# Sequence changes at the interface between a nanobody and a DUF192 domain-containing protein

## The target and its site

The target is a DUF192 domain-containing protein from an unclassified member of Candidatus Micrarchaeota, and the sequence may be one domain of it.

Target sequence: MVQVRKKANKRVLWPYCATASTHFRKMKGIMFKKAFEPLLFDFDEEGTRRNAIHSFFCPQFDAVFLDSSKKIVDVIPQIKPWNPFIVPAKPARYLIETPAGDAKRVRVKIGMQLEWK

The binder is a nanobody, a single antibody domain that reaches its target mainly through three loops, CDR1 to CDR3. Residues are numbered sequentially along each chain.

Starting nanobody: QVQLVESGGGSVQAGGSLRLSCAASGSTSTEAIFGWFRQAPGKEREGVAALSTDDGETYYANSVKGRFTVSLDNAKNTVYLQMNSLKPEDTALYYCAALVRLKLGGGDTELKAYWGQGTQVTVSA

Structure prediction before any mutation:
């Protein structure tokens, strides 16, 4: 569990965010779950198609993609289930998956710098 | 490319068993999720069971836990759904699905989903 904050002013976006450490667990993260805590992924390398995700067997969720400097580069809200191929618009190193609507609630924006500990 | 051929559907009385098979052919990958979903008339698609090929971890909908078992025969590239203690509520068209990571060249990959035409399971009271 880590706390995710906006770097500029330390505003807490997610006080409790689960972490996933392996690439294959990223394909499975929220499958078959109705409710889940925000989940932080590290893709190991920055990229677009190589870091694509899916929503098969998943509840609806928001995806927040970040580059290697932990800057938000793409926000895809309200991802519906049964989508096989969801690609970040710009190269991303990290992903935060949240319950649908949560990205808007915490007011994330492309270009926002995040941090976590 | 992956092609999926489903079999094993049919009619059975409540309390009975069926075994569905899903033979996968084409490009192999160690990064795949195989699963089953179903759809009854007038209802939304429902995930039933899934299996991850990287670690063998399995997943089940609450409505089928303890009654259904998903498994993989690596040698035959075939995913099975053993359905025991069947109920009329299990009546649906059952689909096999595969989520695979395909190599595109130059180090890039792509996730692709495949599914078959479905096999009917009918459970009478």
């Amino acid at each position: 569990m880590v706390q995710v904050r906006k770097k500029a002013n330390k505003r807490v976006l997610w006080p409790y965010c689960a972490t996933a450490s392996t690439h294959f667990r990223k394909m499975k993260g929220i499958m078959f779950k109705k409710a889940f805590e925000p989940l932080l992924f590290d893709f190991d390398e920055e990229g677009t198609r190589r870091n694509a995700i899916h929503s098969f067997f998943c509840p609806q969720f928001d995806a927040v993609f970040l580059d290697s400097s932990k800057k938000i580069v793409d926000v895809i809200p309200q991802i519906k289930p049964w989508n096989p191929f969801i690609v970040p618009a710009k190269p991303a190193r990290y992903l935060i998956e949240t319950p649908a609507g949560d990205a808007k609630r915490v007011r994330v924006k492309i270009g926002m710098q995040l941090e976590w500990k | 490319q992956v092609q999926l051929v489903e079999s094993g559907g049919g009619s059975v009385q409540a309390g009975g068993s069926l075994r569905l098979s899903c033979a996968a052919s084409g490009s192999t990958s160690t990064e795949a999720i195989f699963g089953w979903f179903r759809q009854a008339p007038g209802k939304e698609r429902e995930g039933v069971a899934a299996l991850s090929t990287d670690d063998g971890e399995t997943y089940y909908a609450n409505s089928v836990k303890g009654r259904f078992t998903v498994s993989l025969d690596n040698a035959k590239n075939t995913v099975y759904l053993q359905m025991n203690s069947l109920k009329p509520e299990d009546t649906a068209l059952y689909y096999c699905a595969a989520l695979v990571r395909l190599k595109l060249g130059g180090g890039d990959t792509e996730l692709k989903a495949y599914w078959g035409q479905g096999t009917q399971v009918t459970v009478s009271a």

Structures and outcomes alike are computed, not measured: the effect of each sequence change is inferred from how a structure prediction model rates the interface.

The target site combines two kinds of surface. One is basic, with Arg25 and Lys26 in a helix and Lys28, Arg49 and Arg50 in loops. The other is largely nonpolar and aromatic, and includes Met31, Phe32, Ala52, Ile53, Phe56, Phe57, Trp82, Pro84 and Phe85, with His54 among them. In the starting model, the nanobody's CDR2 sets Asp54, Asp55 and Glu57 against target Lys28, while Leu99, Leu111 and Ala113 of CDR3 cover the nonpolar loops. Framework residues Phe37 and Arg45 lie against target Trp82.

## The CDR3 contact with the nonpolar loops

Taken as a pair, the CDR3 mutations Thr109→Ile/Leu111→Met are predicted to favor binding, and the variant becomes the baseline. Thr109 has only slight contact with target Arg49 and Arg50, whereas Ile109 rests against Arg50 and Ala52. Residue 111 keeps Phe85 but exchanges Ala52 and Ile53 for His54. A likely reason is that isoleucine offers Ala52 a nonpolar surface that threonine lacks. Binder Arg101 now sits near target Arg25, a pairing of like charges.

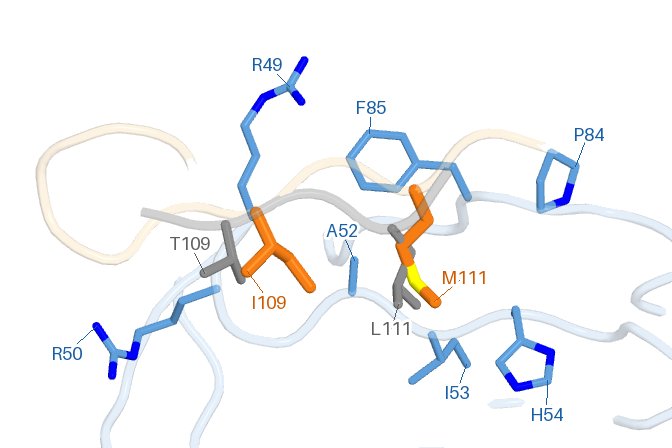
Close-up of Thr109→Ile and Leu111→Met near target Arg50, Ala52, His54 and Phe85, with the old side chains gray, the new ones orange and the target's residues blue. Only one of the repeated predictions is pictured each time, with dashes for its possible hydrogen bonds; the discussion ignores those that don't recur across predictions.

Leu99→His/Arg101→Lys, also in CDR3, appears by prediction to impair binding to the target, so the baseline stays. Leu99 lies against target His54, Phe56 and Pro84. His99 hydrogen-bonds to His54 and touches Ile53, but gives up Phe56 and Pro84, and the modelled pose shifts. The polar histidine probably suits this nonpolar pocket less well. Lys101 leaves Arg25 for a slight contact with Phe24.

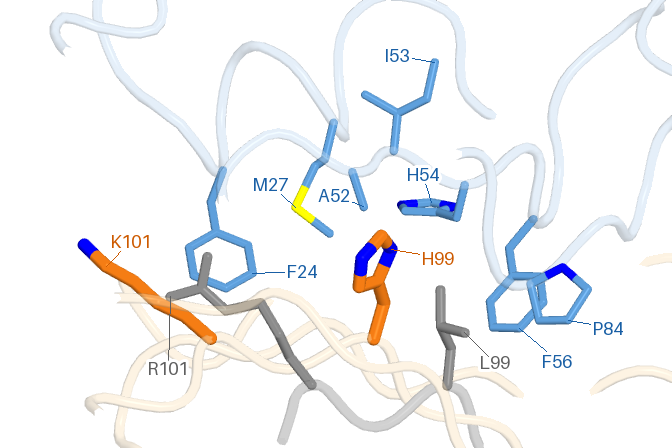
Close-up of Leu99→His and Arg101→Lys near target Phe24, His54, Phe56 and Pro84.

## Acidic CDR2 and position 101

Following Glu57→Asp in CDR2 and Arg101→Ile in CDR3, the target is predicted to be bound worse than by the baseline, which is kept. Glu57 forms a salt bridge with target Lys28; Asp57, one carbon shorter, lies against Phe32 instead. Ile101 moves from Arg25 to His23 and Met27. The pose shifts, and Arg45 loses Trp82 while Leu99 loses His54. The lost salt bridge may contribute, though the two mutations cannot be separated.

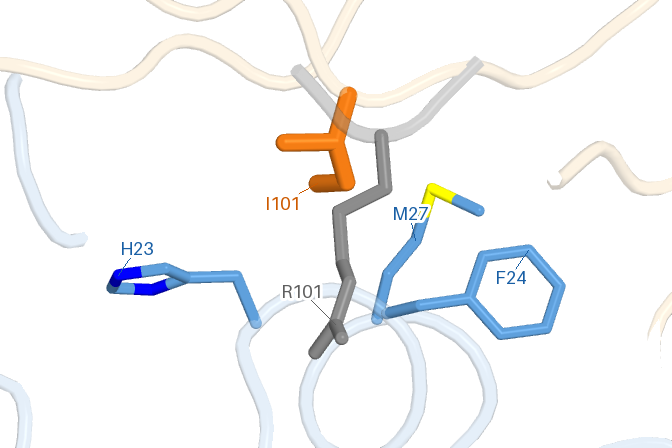
Close-up of Arg101→Ile near target His23, Phe24 and Met27, with the old binder laid onto the new pose.

The mutant Arg101→Ile/Met111→Leu is classified, by prediction, as strongly affinity-reducing, and the baseline is unchanged. Before the change, Arg101 sits near target Arg25 and Met111 lies against His54 and Phe85. Afterwards the model settles on no reliable placement, so there are no new contacts to interpret. Leucine at 111 is the starting residue, and both side chains are nonpolar, so the size of the drop remains unexplained.

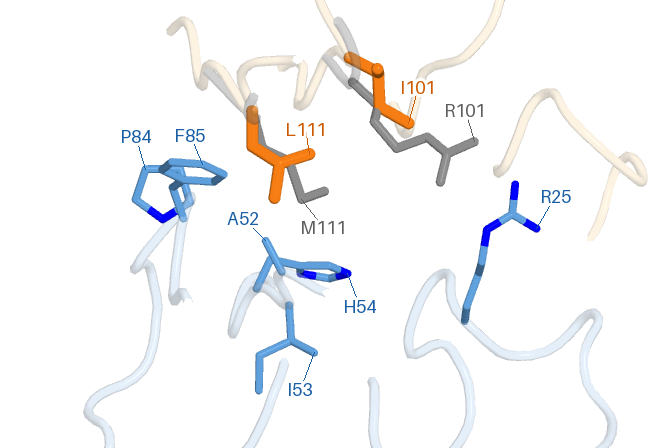
Close-up of Arg101→Ile and Met111→Leu near target Arg25, His54 and Phe85, with the variant laid onto the earlier design's pose.

For Ala97→Glu/Asp108→Tyr, both in CDR3, the predicted outcome is a large loss of affinity, and the baseline stands. Ala97 has slight contact with target Phe56, and Asp108 lies against Arg49. Again the variant has no dependable modelled pose. One plausible factor is that tyrosine removes a negative charge beside a positive arginine, but the contribution of Glu97 cannot be excluded.

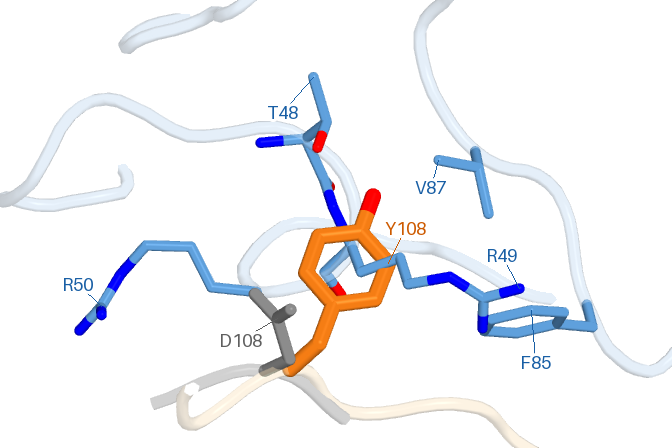
Close-up of Asp108→Tyr near target Arg49, Arg50 and Phe85, with the variant laid onto the earlier design's pose.

## CDR2 against the lysines

Taken together, Ser52→Phe in CDR2 and Arg101→Ile in CDR3 are predicted to favor binding, and the pair is carried forward. Ser52 has no steady contact in the baseline, whereas Phe52 covers target Lys26, Lys28 and Met31. Ile101 also lacks a steady contact, but it removes the positive charge near Arg25. The large nonpolar ring at 52 probably helps by filling space that serine leaves open. Ile33 of CDR1 loses its contact with Met31.

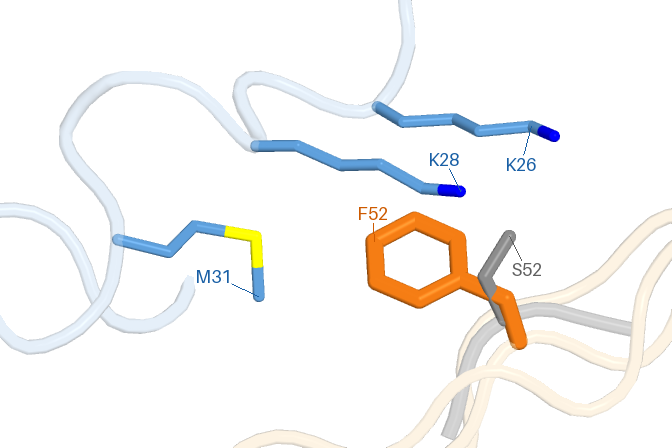
Close-up of Ser52→Phe near target Lys26, Lys28 and Met31.

Thr53→Ser/Tyr59→Glu, both in CDR2, appears by prediction to improve binding to the target, and this variant becomes the baseline. Residue 53 has no steady target contact before or after. Tyr59 lies against target Lys28 and Phe32; Glu59 keeps both, adds Met31 and forms a salt bridge with Lys28. That opposite charge is the likeliest reason for the gain. In CDR3, Met111 moves from His54 to Arg25.

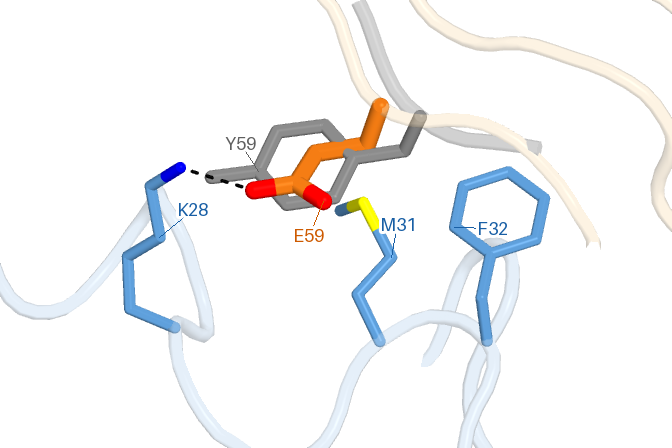
Close-up of Tyr59→Glu near target Lys28, Met31 and Phe32.

## The CDR3 turn and its CDR2 neighbors

Following Ile101→Val/Gly106→His in CDR3, the target is predicted to be bound worse than by the baseline, which remains in place. Val101 rests against target Phe24, where Ile101 has only slight contact with Arg25. Residue 106 keeps its backbone hydrogen bond to Arg50. The visible losses lie elsewhere: Asp54 loses its salt bridge with Lys26, and Ile33 loses His54. Loss of that charge pair may matter, but the contacts do not show how the mutations cause it.

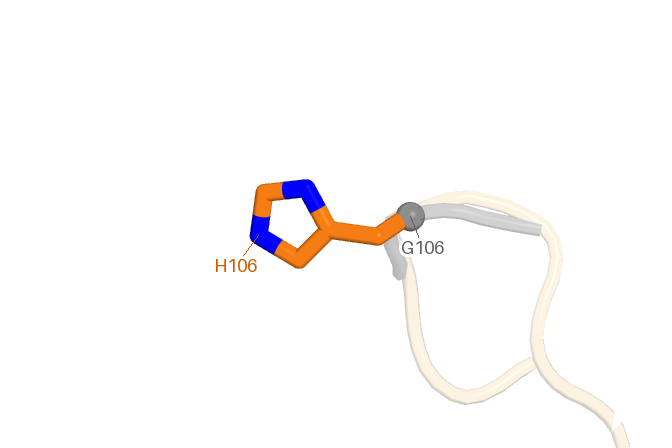
Close-up of Gly106→His, with no target residue close enough to be drawn.

The mutant Glu59→Phe/Leu104→Tyr, in CDR2 and CDR3, is classified, by prediction, as strongly affinity-reducing, and the baseline is retained. Glu59 contacts target Lys28, Met31 and Phe32 and pairs in charge with Lys28. Phe59 keeps Lys28 and Phe32 but cannot form the salt bridge, a probable cause of the loss. Asp54 and Asp55 also release Lys26, though Asp55 pairs with Lys28 instead. Tyr104 gives up a slight contact with Arg49.

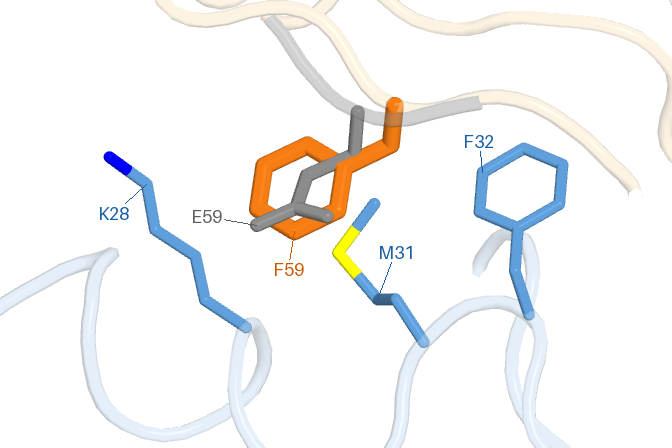
Close-up of Glu59→Phe near target Lys28, Met31 and Phe32.

For Leu99→Tyr/Glu110→Trp in CDR3, the predicted outcome is a large loss of affinity, and the baseline stays. Leu99 lies against target His54, Phe56 and Pro84; Tyr99 keeps only His54. Trp110 retains Phe85 and adds Arg49, so that position gains contact while losing its negative charge. The larger, more polar tyrosine probably fits the Leu99 pocket poorly. Trp115 also loses Trp82, and the two mutations remain unseparated.

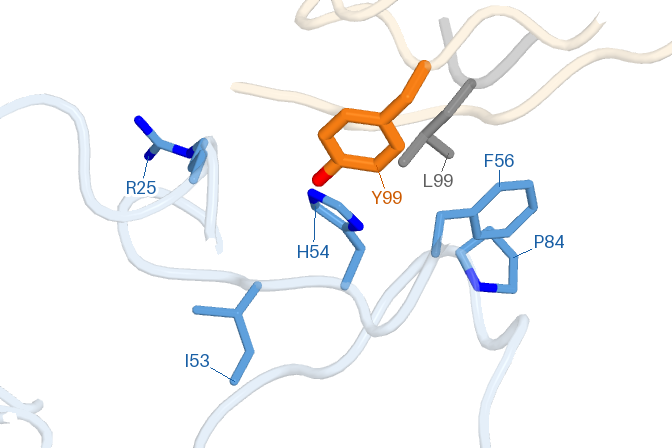
Close-up of Leu99→Tyr near target His54, Phe56 and Pro84.

Taken together, Asp54→Arg in CDR2 and Gly107→Pro in CDR3 are predicted to disfavor binding, and the baseline does not change. Asp54 forms a salt bridge with target Lys26, while Arg54 has only slight contact with His23. Placing a positive charge in this basic area probably costs affinity. Asp55 also loses Lys26. Pro107 gains contact with Arg50, yet the neighboring Gly106 loses its backbone hydrogen bond to that residue.

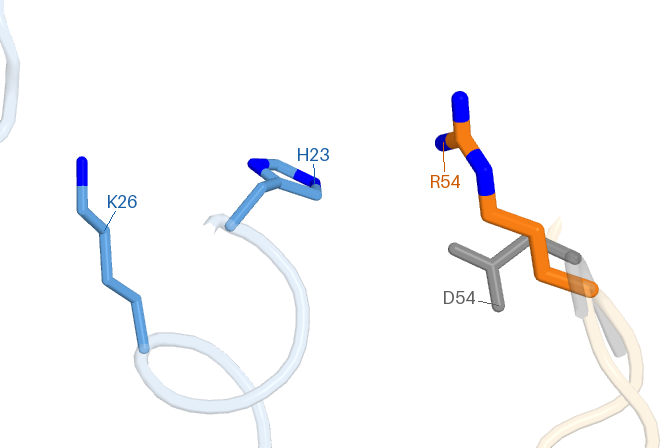
Close-up of Asp54→Arg near target His23 and Lys26.

Gly107→Val/Glu110→Asp, both in CDR3, appears by prediction to impair binding to the target severely, so the baseline holds. Val107 rests against target Arg50, which Gly107 meets only slightly. Asp110 forms a salt bridge with Arg49 but leaves Phe85. Meanwhile Phe52 shifts from Lys26 to Phe24 and Arg25, and both Asp54 and Asp55 lose Lys26. The new charge pair may not repay the CDR2 pairs that are lost.

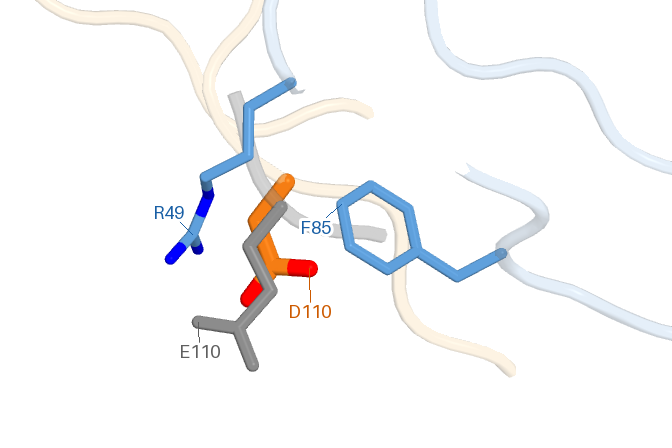
Close-up of Glu110→Asp near target Arg49 and Phe85.

## Position 109 and the surrounding loops

Following Gly35→Asn in CDR1 and Ile109→Tyr in CDR3, the target is predicted to be bound far worse than by the baseline, which is kept. Asn35 expands a slight contact with target Phe57 into contact with Phe56 and Phe57. Ile109 lies against Arg25 and Ala52; Tyr109 turns to Arg50 and hydrogen-bonds to the backbone of Ala52. The contacts look no poorer, so they do not explain the result. Extra bulk at both positions is one possible cause.

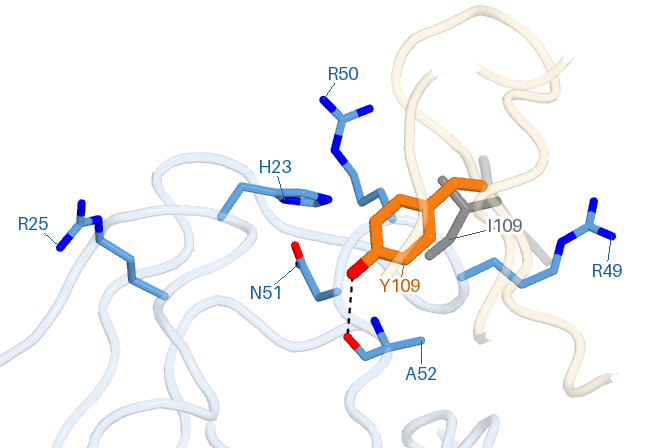
Close-up of Ile109→Tyr near target Arg25, Arg50 and Ala52.

The mutant Ile109→Val/Ala113→Gly, in CDR3, is classified, by prediction, as affinity-neutral, and the baseline is not replaced. Val109 keeps target Arg25 but loses Ala52, and Gly113 retains only slight contact with Phe56 and Pro84. Ile33 also loses His54, and Trp115 loses Trp82. These small losses would suggest a weaker interface, but the prediction shows no clear change. Valine's similar nonpolar character may help to preserve the fit.

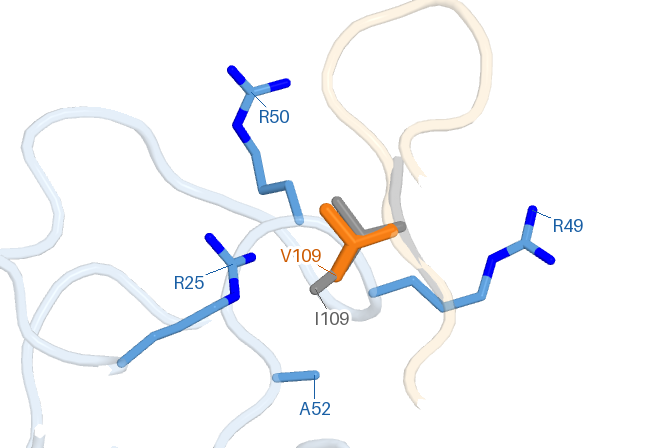
Close-up of Ile109→Val near target Arg25, Arg50 and Ala52.

For Phe52→His in CDR2 and Ile109→Tyr in CDR3, the predicted outcome is a loss of affinity, and the baseline stays. Phe52 covers target Lys26 and Met31, whereas His52 touches Arg25. Tyr109 gains hydrogen bonds to Lys26 and to the backbone of Ala52, and Asp108 gains one to the backbone of Arg50. These polar gains evidently do not suffice in the model, perhaps because histidine gives up nonpolar contact with Met31.

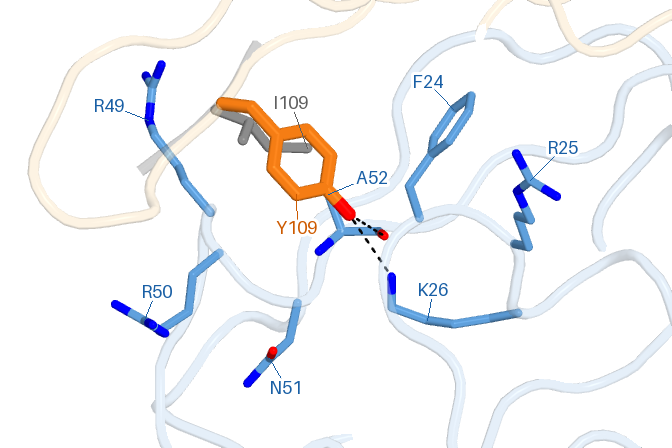
Close-up of Ile109→Tyr near target Lys26, Arg50 and Ala52.

Taken together, Thr30→Gly in CDR1 and Glu59→Tyr in CDR2 are predicted to disfavor binding, and the baseline is unchanged. Residue 30 has no steady contact in either version. Tyr59, the starting residue, keeps target Lys28 and Phe32 but loses Met31 and the salt bridge with Lys28. Loss of the negative charge is the likeliest reason, as tyrosine cannot replace that pairing.

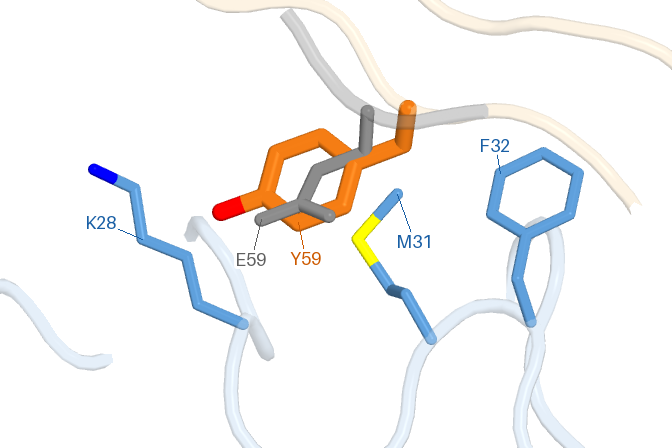
Close-up of Glu59→Tyr near target Lys28, Met31 and Phe32.

## The selected design

The overall best is the variant that introduced Thr53→Ser/Tyr59→Glu. Relative to the start it carries Ser52→Phe, Thr53→Ser, Tyr59→Glu, Arg101→Ile, Thr109→Ile and Leu111→Met, and it is predicted to bind far better.

Final nanobody: QVQLVESGGGSVQAGGSLRLSCAASGSTSTEAIFGWFRQAPGKEREGVAALFSDDGETEYANSVKGRFTVSLDNAKNTVYLQMNSLKPEDTALYYCAALVILKLGGGDIEMKAYWGQGTQVTVSA

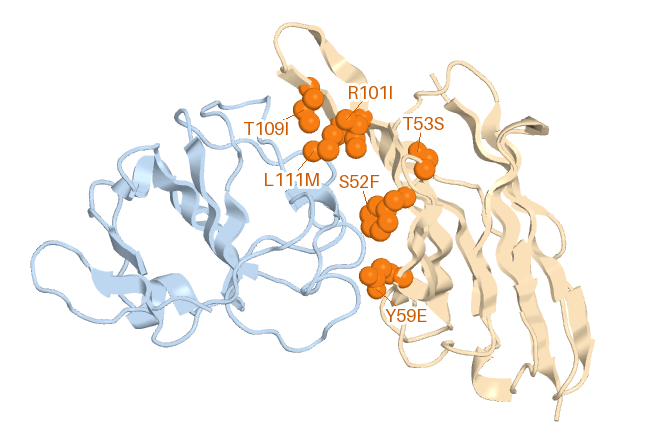
The whole final complex, with the target pale blue, the binder pale orange and the side chains that differ from the start shown as orange spheres.

## What the site asks of a binder

The predictions favor a negatively charged CDR2 facing the target's lysines. In the selected model, Asp54 and Asp55 pair with Lys26, and Glu57 and Glu59 pair with Lys28. Position 59 offers the most consistent evidence: glutamate is preferred to tyrosine in both directions, and phenylalanine also fares worse, although each comparison includes a second mutation. Arginine at 54 and the shorter aspartate at 57 are also disfavored in their pairs. At position 52, a large aromatic side chain against Lys26 and Met31 appears better than serine or histidine.

CDR3 calls for nonpolar side chains of suitable size. Leu99 serves the pocket formed by His54, Phe56 and Pro84, where histidine and tyrosine both accompany losses. Position 109 favors compact aliphatic residues: isoleucine and valine look similar, while tyrosine appears in two weaker variants despite its added hydrogen bonds. Met111 belongs to the best design, but its advantage over leucine is never isolated. Keeping Asp108 near Arg49 and Glu110 against Phe85 is also a cautious choice.

What to avoid is added positive charge near Arg25 and Lys26, and polar or bulky replacements in the nonpolar pockets. The case against Arg101 is less certain, since isoleucine there appears in both stronger and weaker variants. New contacts alone are a poor guide: several variants gain them and are still predicted to bind less well.